The site on this target, a B3/B4 tRNA-binding domain-containing protein from Halocatena, poses a problem of mixed chemistry. Acidic and basic side chains lie among hydrophobic ones, across short strands and loops. A binder must cover the nonpolar surface while compensating any polar groups that it strips of water.

Target sequence: MDRIVVTEDVRQIGIKNPVGCLINGLDVRSEATKLDEHVTELERKIDTKSEEILSRKEVTSYHDVFEAVGHPGQEPAGEQLIRLIEEQGLNRHNNVVDAYNIASAERGMGLGMHDVTALSGDVYVHRASGGERILPIFHEKPVQATAGDVLHEVDGQILGILGPVDRDAGAYRVTEATEQALLLSLGNEETSEEDNRAVCRRAYDLICETCPDATLTFLDVVTQDAADADSVAASP

Starting design, a 69-residue minibinder: MKIFFGAPNPVLEVPDDISEEELIKRIKERYPDVVEWKQSELSKYAYNFKFKDGKVFQALLVPDSDENQ

All structures and binding effects described here come from computation, not measurement.

## Trial 1: p.Tyr45Leu

Tyr45, in a binder loop, rests against the target's Glu140, Lys141 and Pro142. In the prediction, p.Tyr45Leu looks like neither a better nor a worse binder than the starting design, which is kept. Leucine retains Lys141 and Pro142, while the binder's Ser43 takes up contact with Glu140. A sizeable nonpolar side chain seems sufficient here.

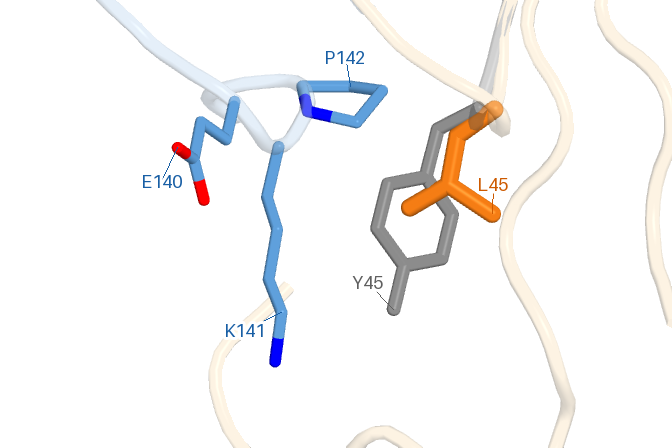
The p.Tyr45Leu swap beside Glu140, Lys141 and Pro142, with the old side chain gray, the new one orange and target residues blue. The close-ups each come from a single predicted structure, whose polar contacts are dashed; the discussion ignores those that don't recur across predictions.

## Trial 2: p.Val56Phe

Val56, on the binder's fifth strand, touches the target's Ala118 and hydrogen-bonds through the backbone with Ala118 and Tyr172. The p.Val56Phe variant shows essentially unchanged predicted binding and is not adopted. Phenylalanine lies against Tyr172 but gives up those bonds, and the binder's Lys55 and Phe57 lose the target's Ser120 and Leu119, respectively. Aromatic packing, including that of binder Tyr31 on target Pro236, may offset the losses.

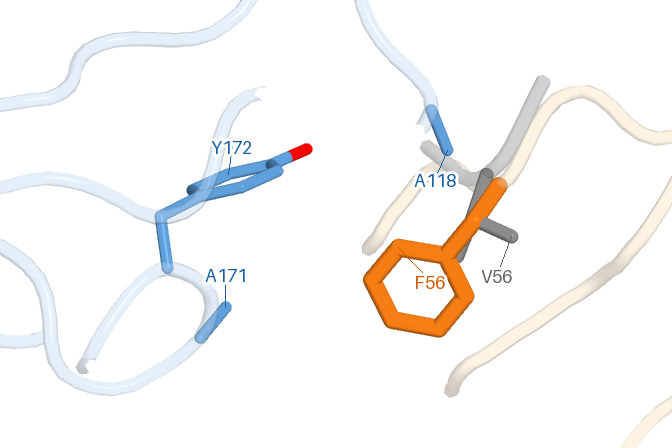
The p.Val56Phe swap with target Ala118, Ala171 and Tyr172.

## Trial 3: p.Glu67Leu

Glu67, in the loop ending the binder, has no lasting contact with the target. For p.Glu67Leu, the computed result is a large loss of binding relative to the best design so far, and the swap is dropped. The variant cannot be placed reliably on the target. The contacts do not explain this, although removing an exposed charge could matter.

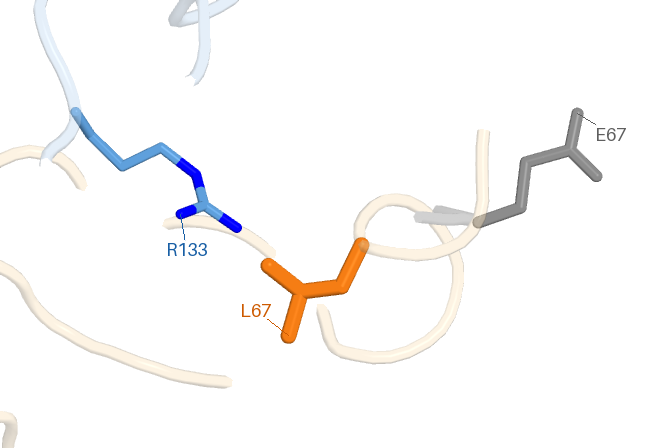
The p.Glu67Leu variant laid onto the earlier design's pose, with target Arg133.

## Trial 4: p.Leu60Met

Leu60, on the binder's fifth strand, nestles against the target's Arg133, Ile134, Leu135 and Pro142. With p.Leu60Met, predicted binding deteriorates sharply, so leucine stays. No dependable bound arrangement emerges. Methionine is also hydrophobic but is unbranched and more flexible, which suggests that shape matters in this patch.

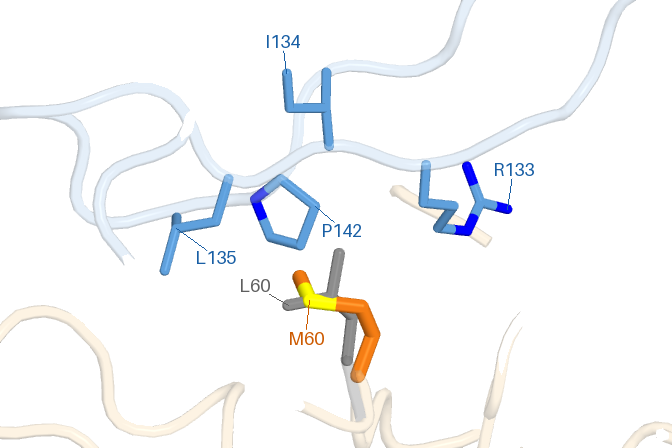
The p.Leu60Met swap with target Arg133, Ile134, Leu135 and Pro142.

## Trial 5: p.Leu60Trp

This swap puts tryptophan in place of the same leucine, which contacts the target's Arg133 to Leu135 and Pro142. In the model, p.Leu60Trp looks like a far worse binder than the best design so far and is discarded. Its position on the target is uncertain. The broad, rigid indole may not fit where leucine does.

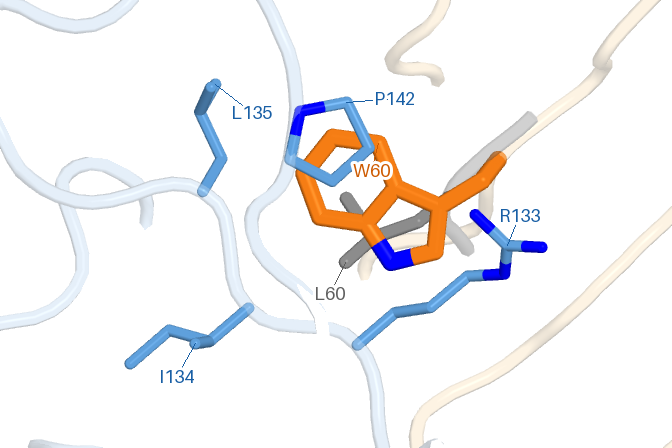
The p.Leu60Trp swap with target Arg133, Ile134, Leu135 and Pro142.

## Trial 6: p.Ala46Gln

Ala46, on the binder's fourth strand, only grazes the target's Leu135. The p.Ala46Gln variant shows greatly reduced predicted binding, so the starting design remains the reference. The model gives no trustworthy complex. One possibility is that a longer, polar side chain crowds the space near Leu135.

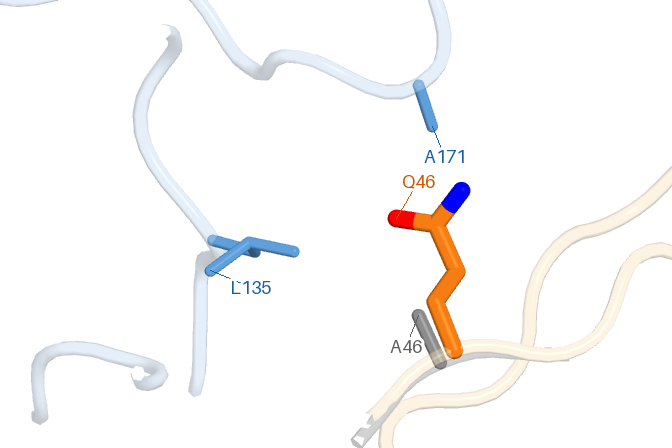
The p.Ala46Gln swap with target Leu135 and Ala171.

## Trial 7: p.Leu42Asp

Leu42, in a binder loop, leans on the target's Gly170 and Arg173. For p.Leu42Asp, the computed result is a gain in binding, and this variant becomes the best design so far. Aspartate forms a salt bridge with Arg173, probably a better partner for the guanidinium group than leucine. The binder's Phe51 and Phe57 also reach the target's Pro236, which may contribute, while binder Val62 leaves Pro142.

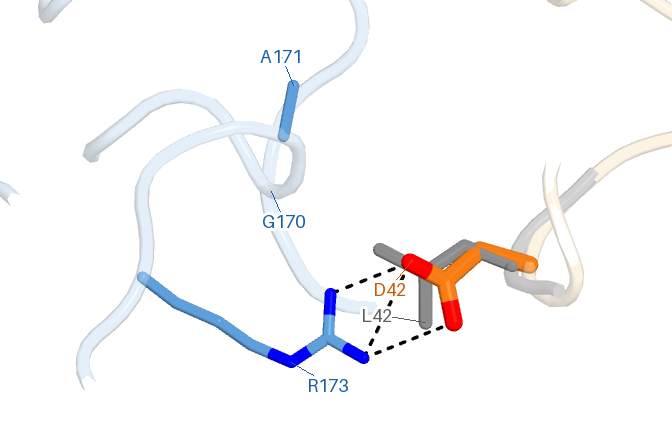
The p.Leu42Asp swap with target Gly170, Ala171 and Arg173.

## Trial 8: p.Gln58Ser

Gln58, on the binder's fifth strand, makes a backbone hydrogen bond to the target's Gln157 and touches Ala171. With p.Gln58Ser, predicted binding deteriorates relative to the Asp42 design, so glutamine is retained. Serine keeps the Gln157 bond and adds packing and a backbone hydrogen bond with Tyr172, but loses Ala171. The longer side chain's coverage appears to be worth more than these additions.

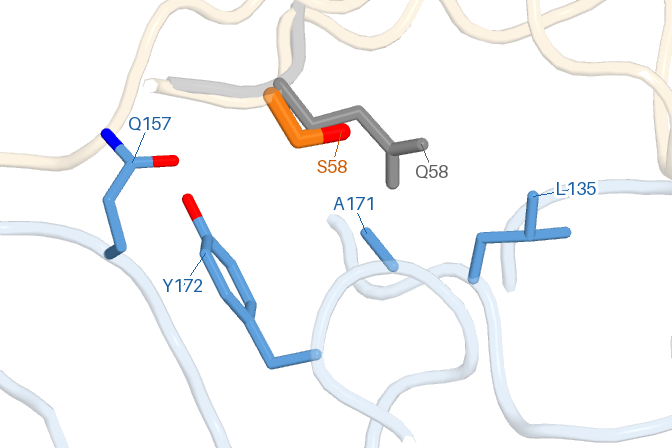
The p.Gln58Ser swap with target Leu135, Gln157, Ala171 and Tyr172.

## Trial 9: p.Leu60Met

In the Asp42 design, the binder's Leu60 still sits against the target's Arg133, Ile134, Leu135 and Pro142. Here p.Leu60Met looks, by prediction, like a far worse binder than the best design so far and is set aside. Methionine reaches the same residues, and binder Pro8 gains target Ala234, so lost contacts do not account for the drop. The quality of the fit may be responsible.

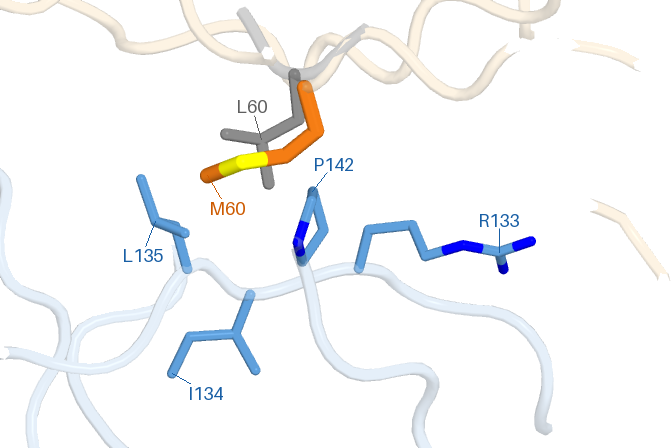
The p.Leu60Met swap in the Asp42 design, with target Arg133, Ile134, Leu135 and Pro142.

## Trial 10: p.Tyr45Ala

The binder's Tyr45 now lies against the target's Lys141 and Pro142. The p.Tyr45Ala variant shows much weaker predicted binding and is not kept. Alanine touches only Pro142, and binder Phe51 loses target Pro236, although binder Glu67 gains a salt bridge with target Arg133. A methyl group is probably too small to cover the aliphatic part of Lys141, which leucine does reach.

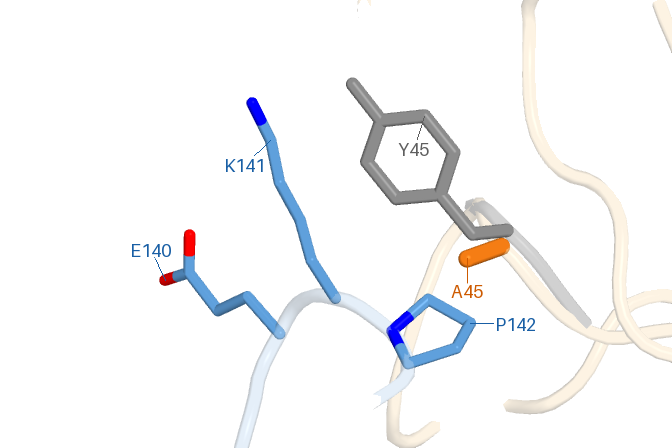
The p.Tyr45Ala swap with target Glu140, Lys141 and Pro142.

## Trial 11: p.Pro8Asp

Pro8, in an early binder loop, touches the target's Ser235. For p.Pro8Asp, the computed result is a gain in binding over the best design so far, and the swap is carried forward with Asp42. Aspartate settles against the target's Glu132 despite their like charges. The binder's Phe5 trades its backbone hydrogen bond to target Gln157 for contact with Pro236. Charge pairing does not explain the gain, but removing proline may let the loop sit differently.

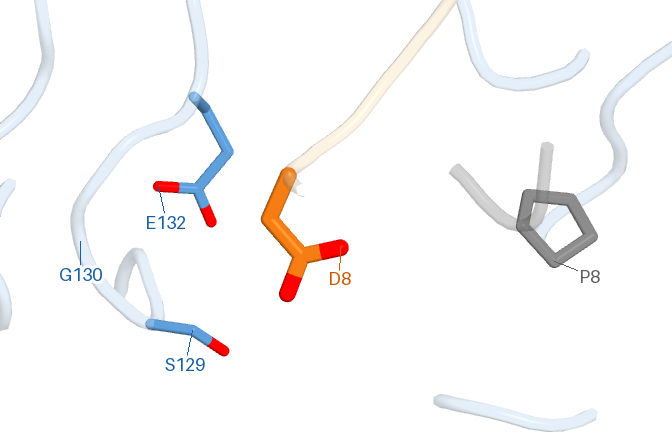
The p.Pro8Asp swap, with the old binder laid onto the new pose, beside target Ser129, Gly130 and Glu132.

## Trial 12: p.Leu60Tyr

With Asp8 and Asp42 in place, the binder's Leu60 still meets the target's Arg133 to Leu135 and Pro142. With p.Leu60Tyr, predicted binding deteriorates steeply, and leucine stays. Tyrosine keeps these neighbours and hydrogen-bonds to the Leu135 backbone, but the binder shifts. Its Gly6, Asp8 and Glu41 gain the target's Arg133, Gly131 and Arg173, respectively, while Asp8 leaves Glu132 and Tyr45 leaves Pro142. The ring probably forces a less favorable seating.

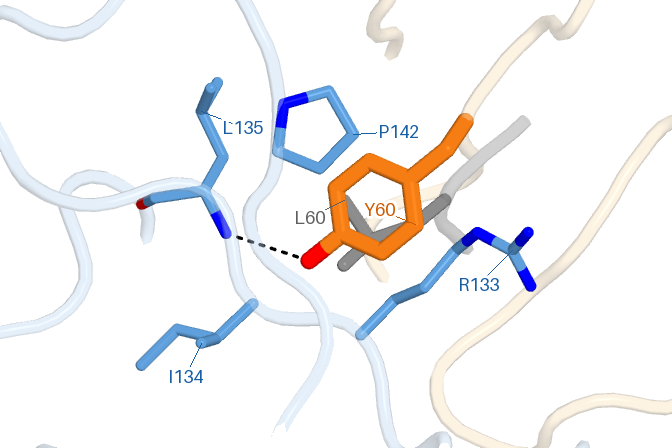
The p.Leu60Tyr swap with target Arg133, Ile134, Leu135 and Pro142.

## Trial 13: p.Tyr45Ala

In the current design, the binder's Tyr45 spans the target's Glu140, Lys141 and Pro142. In the prediction, p.Tyr45Ala looks like a far worse binder than the best design so far and is dropped. Alanine retains only Pro142, while binder Ser43 gains target Leu135. The repeated result supports a need for bulk against this target loop.

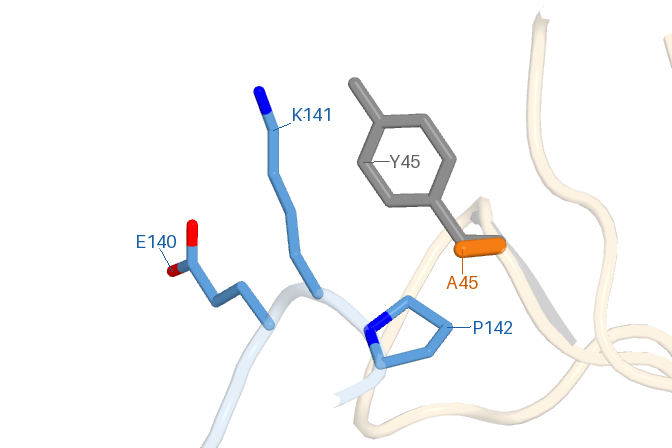
The p.Tyr45Ala swap in the Asp8 and Asp42 design, with target Glu140, Lys141 and Pro142.

## Trial 14: p.Asp8Ser

The binder's Asp8 touches the target's Glu132, bringing their negative charges close together. The p.Asp8Ser variant shows about the same predicted binding, so aspartate is retained. Serine keeps the contact without the charge. The carboxylate thus seems neither necessary nor costly, consistent with the earlier gain arising from replacing proline with a small polar residue.

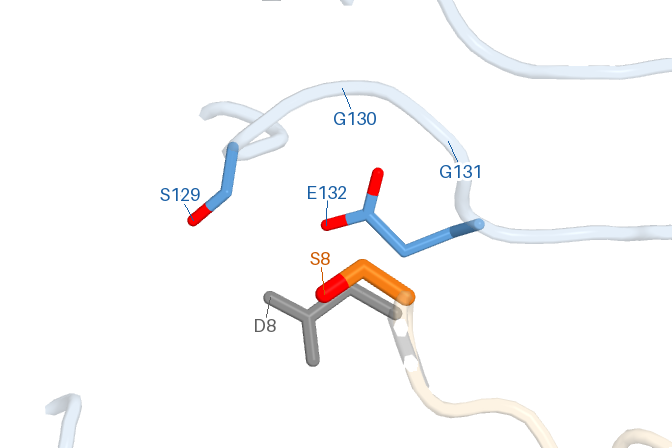
The p.Asp8Ser swap with target Ser129, Gly130, Gly131 and Glu132.

## Trial 15: p.Tyr45Glu

This swap puts an acid in place of the binder's Tyr45, which covers the target's Glu140, Lys141 and Pro142. For p.Tyr45Glu, the computed result is a loss of binding relative to the best design so far, though a smaller one than with alanine, and tyrosine stays. Glutamate forms a salt bridge with Lys141 and touches Pro142, and binder Ser43 gains target Leu135. The ion pair apparently cannot replace the nonpolar coverage of tyrosine or leucine.

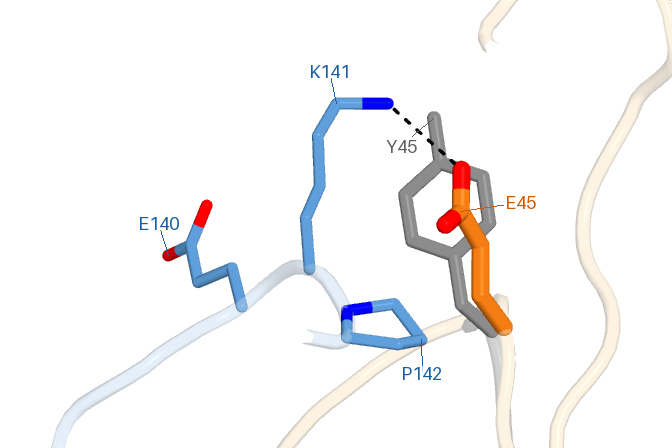
The p.Tyr45Glu swap with target Glu140, Lys141 and Pro142.

## What the predictions favor

The best design overall is p.Pro8Asp/p.Leu42Asp. It is predicted to bind far better than the starting design, and its interface is modelled with confidence.

Final sequence: MKIFFGADNPVLEVPDDISEEELIKRIKERYPDVVEWKQSEDSKYAYNFKFKDGKVFQALLVPDSDENQ

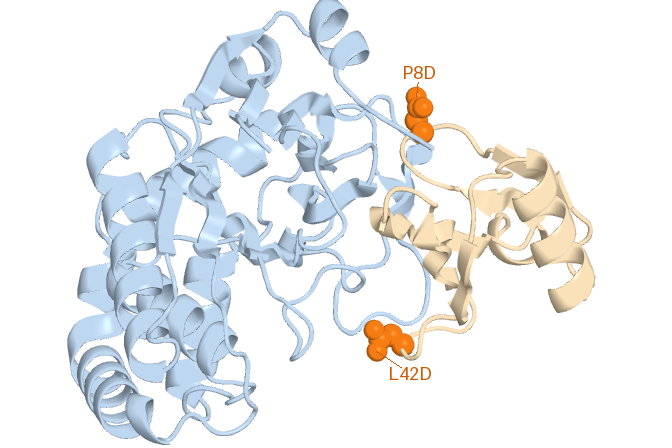
The final complex, with the target pale blue, the binder pale orange and the side chains that differ from the start as orange spheres.

The modelled interface centers on the binder's fifth strand. Val56 and Gln58 make backbone hydrogen bonds with the target's Ala118, Tyr172 and Gln157, while Phe57 covers Leu119, Asp155, Gln157 and Pro236. At the edges, binder Lys55 and Asp66 pair with target Asp155 and Lys141, although neither pairing is tested by a swap.

The predictions favor leucine at binder position 60, against the target's Arg133 to Leu135 and Pro142, and a large, mostly nonpolar side chain at 45, against Lys141 and Pro142. They also favor aspartate at 42, opposite Arg173, and a small polar residue in place of proline at 8. Position 56 accepts valine or phenylalanine.

They disfavor methionine or aromatic rings at 60, alanine or glutamate at 45, serine at 58, glutamine at 46 and, for unclear reasons, leucine at 67. An added hydrogen bond or salt bridge does not by itself improve predicted binding when it comes at the expense of packing.